Substitutions in a nanobody against a bacterial nucleotidyltransferase domain

The target was a bacterial protein containing a polymerase beta nucleotidyltransferase domain, and the sequence used may represent a single domain of it.

Target sequence: MTMTLSSEKLSRMAAYQERLQREKVDALAIRKGQALEEVQVLVGKFLLADSGITKIILFGSLARDDVSSLDSDIDLAVACSNEHFLALVAIAQDSPFKVDLVELSTADNRIKDAIAREGMVLYEK

The binder was a nanobody (VHH) of 115 residues, with this starting sequence: QVQLVESGGGLVQAGGSLRLSCAASGFTFPIFLMAWYRQAPGKEREWVAAINVADSSTKYADSVKGRFTISRDNAKNTVYLQMNSLKPEDTAVYYCYVRSIRNYWGQGTQVTVSA

In silico complex, binder last:
């Protein structure tokens, strides 16, 4: 019948939940950093495979800096020649991240709208 | 913490030259692109030049092509703008811009070209 014990238990539960929330935030920040490092690697590999690339754009949750979503890790659009796109797709598929790669000129309107809203230009000739 | 420090601005006569520098520090994420923008009194901020970190390729606004050269020092994360054949129309506050996990802007350096 002591309110003191019940209050101490509730305090410890609140502290535990606050720690869990901070750990989730920290893990998402680390994941974002790792994803951006992979993006830098991919940009380098794409340019080695196709020197004719004129633009590379990051879009989606990583470009929005949206900490609540990790389902699609990397969304990239490229302006490249048709003949090189499959080579770029192969590079993207070899990534340790899930990478969705689209060709900018053939992207559907939903993707073009997302790029206009949130796109981050990573490379532009 | 991220810092962008511009230097090299000042007063110069038309036909003269200036070299702007921007030292980027405190970045823990990759830098993808570095650029210069400028804003003249009463005008909107406008893009001047950009350099891609991945391959050092460059792009220029039409108004500065052939007169300005952007370059960078990979080891120091420093970008430069060599401005030659300066005109009074180049008078503006020049801003360093860096794209990484987000967009970063410097505080600006004044360039004044006297007639």

Both chains are numbered sequentially, without an antibody numbering scheme. The site on the target combined a helical face, including L36, E37, V39 and Q40, with a strand running from M120 to E124. All structures and outcomes here were computed by a structure prediction model rather than measured, and real binding may differ.

In the starting design, the binder's CDR1 loop lay against the helix, while CDR2 and CDR3 met the strand. Each mutant was made from the best design so far, called the parent, and compared with it.

R99F, in the binder's CDR3, was predicted to impair binding severely. The arginine had rested against target V121 and formed a hydrogen bond to its backbone. The mutant could not be placed on the target with confidence. A phenyl ring cannot donate that hydrogen bond, which may explain the loss, and R99 was kept.

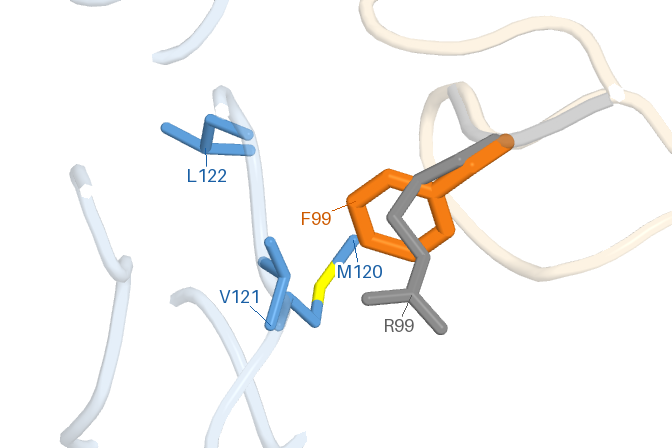
Binder R99F near target M120, V121 and L122, with the old side chain in gray, the new one in orange and target residues in blue. In every panel, a dashed line is a polar contact in that particular model; the text follows the consensus of the predictions, so the two can differ.

For P30E in CDR1, the prediction was a large impairment of binding. The proline had fitted against target L36, E37 and Q40, whereas glutamate gave no reliable complex. The substitution probably loosened the loop and may also have brought a negative charge too close to target E37.

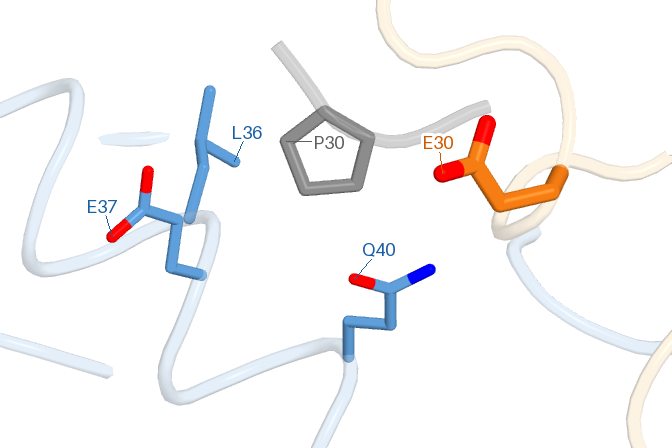
Binder P30E overlaid on the parent's pose, with target L36, E37 and Q40.

F32I, also in CDR1, was predicted to impair binding greatly. The phenylalanine had bridged the two parts of the site, touching target V39 and Q40 on the helix and L122 on the strand. With isoleucine the binder's position became uncertain, suggesting that a shorter, branched hydrophobic side chain could not stand in for the ring.

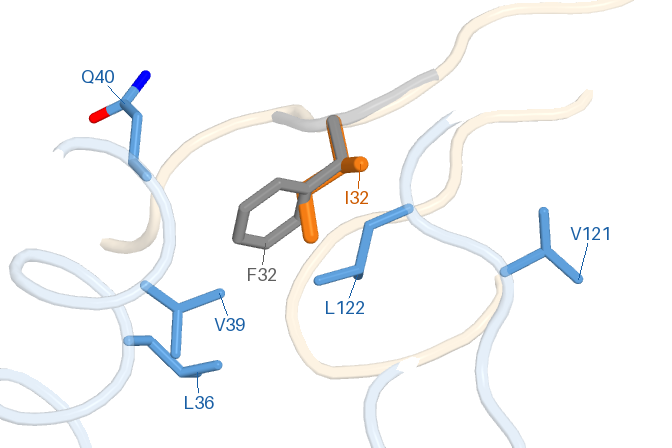
Binder F32I overlaid on the parent's pose, near target V39, Q40 and L122.

The CDR1 substitution L33R sharply impaired predicted binding. The leucine had made no consistent contact with the target, and the mutant had no dependable placement, so the contacts did not explain the result.

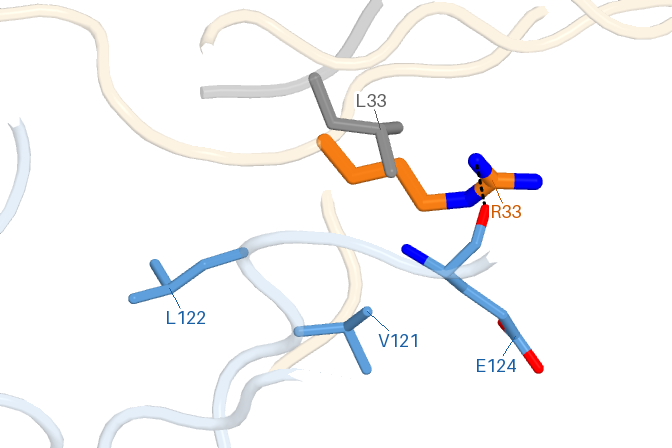
Binder L33R with target V121, L122 and E124.

I31A, in the same loop, was predicted to impair binding heavily. The isoleucine had only grazed target Q40, yet alanine left no convincing complex. So slight a contact hardly accounted for the effect, and the side chain may instead have supported the shape of CDR1.

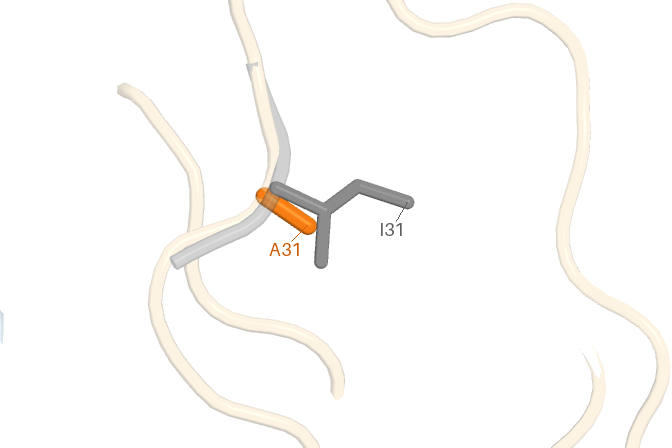
Binder I31A overlaid on the parent's pose, with no target residue near enough to be drawn.

With F32E, binding was predicted to be severely impaired. The ring's packing against target V39, Q40 and L122 gave way to an uncertain arrangement. Burying a carboxylate between a valine and a leucine would probably cost much of its hydration with little in return. The starting design remained the parent.

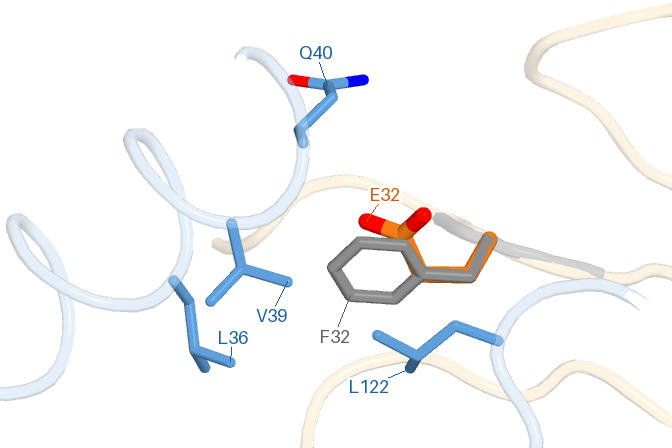
Binder F32E overlaid on the parent's pose, with target L36, V39, Q40 and L122.

R102N, in CDR3, was predicted to improve binding. The arginine had formed a salt bridge with target D65, while the asparagine only brushed target M120. These contacts did not explain the gain, although an exposed salt bridge often contributes little, because water competes for both charges and a long side chain must be held still. This mutant became the parent.

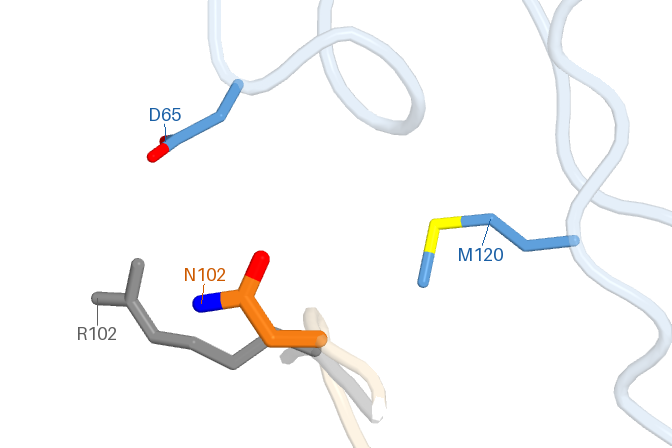
Binder R102N with target D65 and M120.

On the new parent, S57K in CDR2 was predicted to impair binding strongly. The serine, hydrogen-bonded to target Y123 in the starting design, by now touched it only lightly. Lysine yielded no trustworthy complex, perhaps because it was too long for the space or brought its charge near target K125.

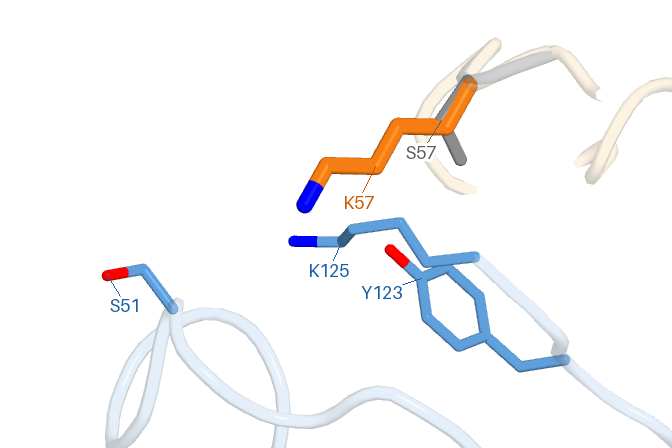
Binder S57K overlaid on the parent's pose, with target S51, Y123 and K125.

F32Y greatly impaired predicted binding. Tyrosine added just a hydroxyl to the binder ring that had sat against target V39, Q40 and L122, but the nanobody no longer docked with confidence. The hydroxyl may have lacked either room or a hydrogen-bonding partner in this largely nonpolar spot.

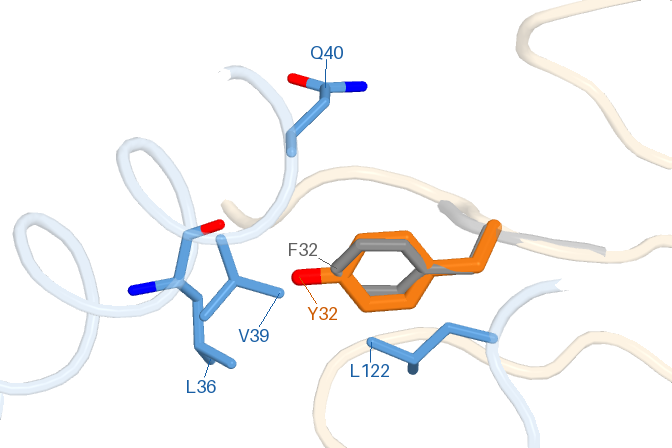
Binder F32Y overlaid on the parent's pose, with target L36, V39, Q40 and L122.

A large impairment of binding was predicted for A54W in CDR2. The alanine had made glancing contact with target V43 and L47. Although both are hydrophobic, tryptophan produced no reliable fit against them, and the gap was probably too small for an indole ring.

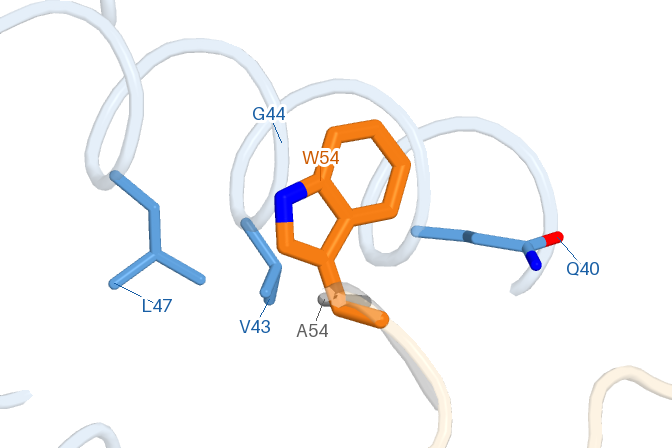
Binder A54W with target Q40, V43, G44 and L47.

The CDR1 mutant F29E was predicted to have severely impaired binding. The phenylalanine had lain against target G33 and L36, and with glutamate the binding mode was unresolved. A glycine leaves a flat patch on a helix that an aromatic ring can cover, a role for which a charged side chain seemed poorly suited.

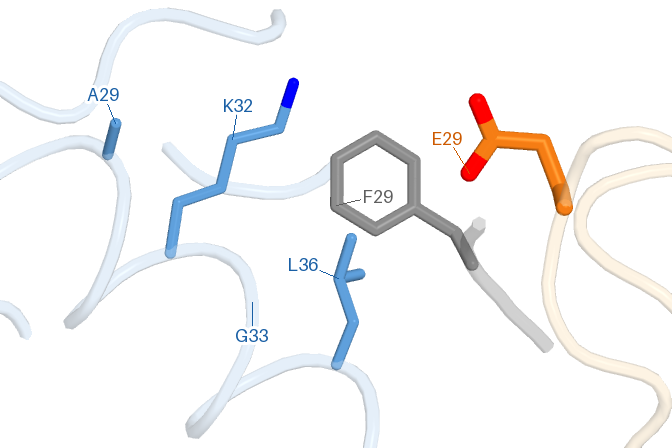
Binder F29E with target A29, K32, G33 and L36.

P30N was predicted to impair binding greatly. Where proline had packed against target L36, E37 and Q40, asparagine only skimmed Q40, and the binder shifted. Binder I31 gained contacts with target Q40 and L122, but binder F29 left target G33, and binder F32 exchanged target V39 and Q40 for L58. Together with P30E, this suggested that the compact, rigid proline held CDR1 in register on the helix.

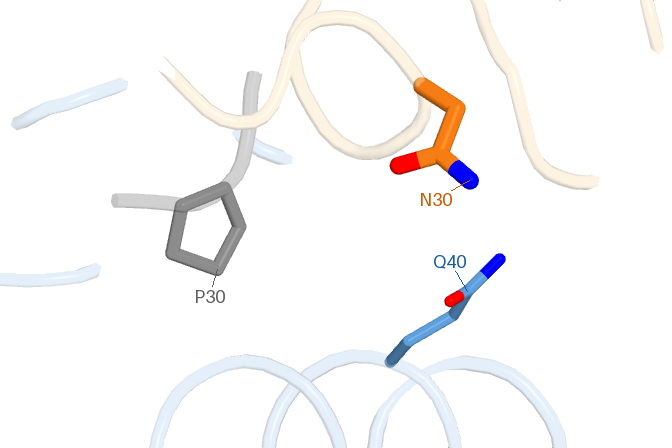
Binder P30N with target Q40, the parent overlaid on the mutant's pose.

Predicted binding was heavily impaired by F32R. No well-defined interface replaced the binder ring's contacts with target V39, Q40 and L122. Since glutamate had fared similarly, the spot appeared unsuited to a charge of either sign. The parent still carried R102N alone.

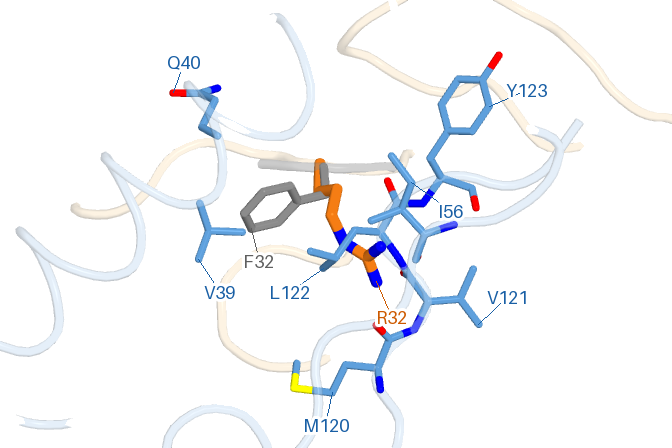
Binder F32R overlaid on the parent's pose, near target V39, Q40, I56 and L122.

S100P, in CDR3, was predicted to improve binding. The serine had scarcely reached target M120, whereas proline packed against both L36 and M120, linking helix and strand. Elsewhere, binder F32 gained contact with target V43, binder L33 settled against target L122, and binder N102 formed a hydrogen bond to the backbone of target A63. Binder F29 lost target G33, and binder I101 lost target L36. The proline probably supplied nonpolar surface while stiffening the loop, and it was carried forward alongside R102N.

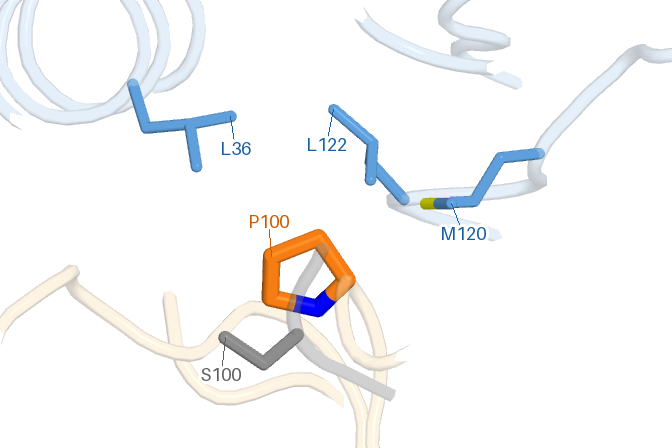
Binder S100P with target L36, M120 and L122.

Against this parent, D55E in CDR2 was predicted to impair binding sharply. The aspartate had both packed against target Y123 and hydrogen-bonded to it, and the mutant could not be positioned reliably. As the charge was unchanged, the extra methylene probably spoiled the geometry of that interaction.

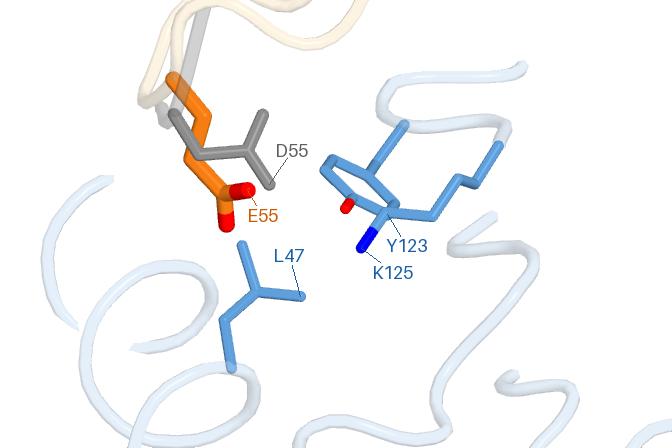
Binder D55E overlaid on the parent's pose, with target L47, Y123 and K125.

F32W severely impaired predicted binding. In the parent, the binder's phenylalanine was nestled among target V39, Q40, V43 and L122. Tryptophan gave no credible complex, presumably because its larger ring system did not fit the same space, and the parent was retained.

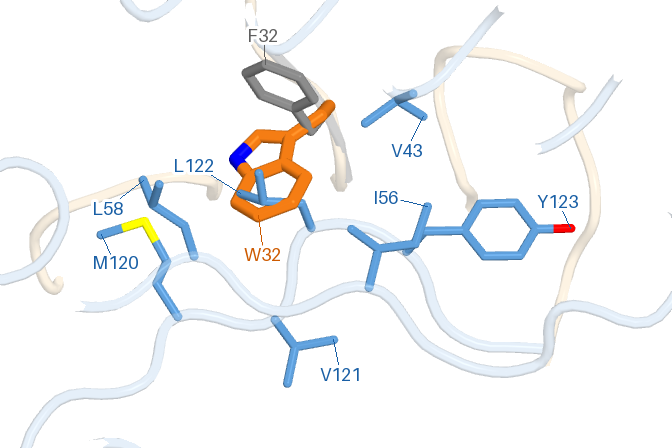
Binder F32W overlaid on the parent's pose, near target V43, I56, L58 and L122.

The best design carried S100P and R102N. It had a confidently modelled interface and was predicted to bind far better than the starting nanobody.

Final sequence: QVQLVESGGGLVQAGGSLRLSCAASGFTFPIFLMAWYRQAPGKEREWVAAINVADSSTKYADSVKGRFTISRDNAKNTVYLQMNSLKPEDTAVYYCYVRPINNYWGQGTQVTVSA

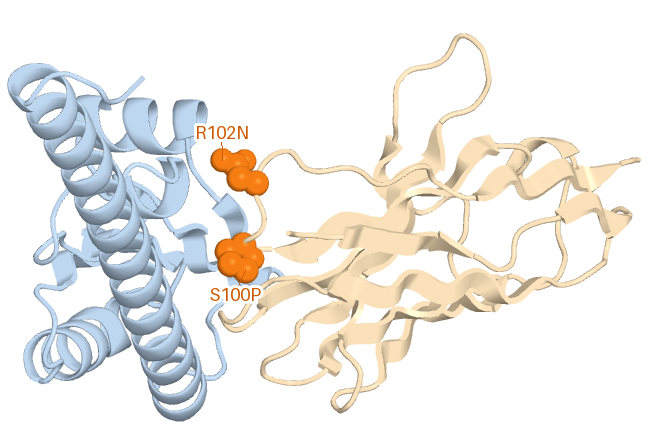
The whole final complex, with the target in pale blue, the binder in pale orange and the side chains that differ from the start as orange spheres.

On the target's helix, the predictions favored closely fitted nonpolar side chains from CDR1. Binder F29 covered target L36, binder P30 sat against target L36, E37 and Q40, and binder F32 spanned helix and strand, with binder L33 joining it on target L122. Position 32 appeared to need phenylalanine in particular, since isoleucine, glutamate, tyrosine, arginine and tryptophan all greatly impaired predicted binding.

Toward the end of the strand, the favored design used polar CDR2 side chains. The short acid at binder D55 hydrogen-bonded to target Y123. Binder N52 bonded to the backbone of target E124 and binder K59 formed a salt bridge with its side chain, though neither position was varied. In CDR3, the predictions favored arginine at 99, proline at 100 and asparagine at 102, all finally gathered against target M120, with the asparagine also reaching the backbone of target A63.

The predictions argued against putting charges into the hydrophobic part of CDR1, replacing binder P30, trimming binder I31, or enlarging binder A54, D55 or S57, even where the existing contact looked slight. They favored keeping the fit of CDR1 and CDR2 intact and adding compact packing from CDR3 where the target's helix and strand meet.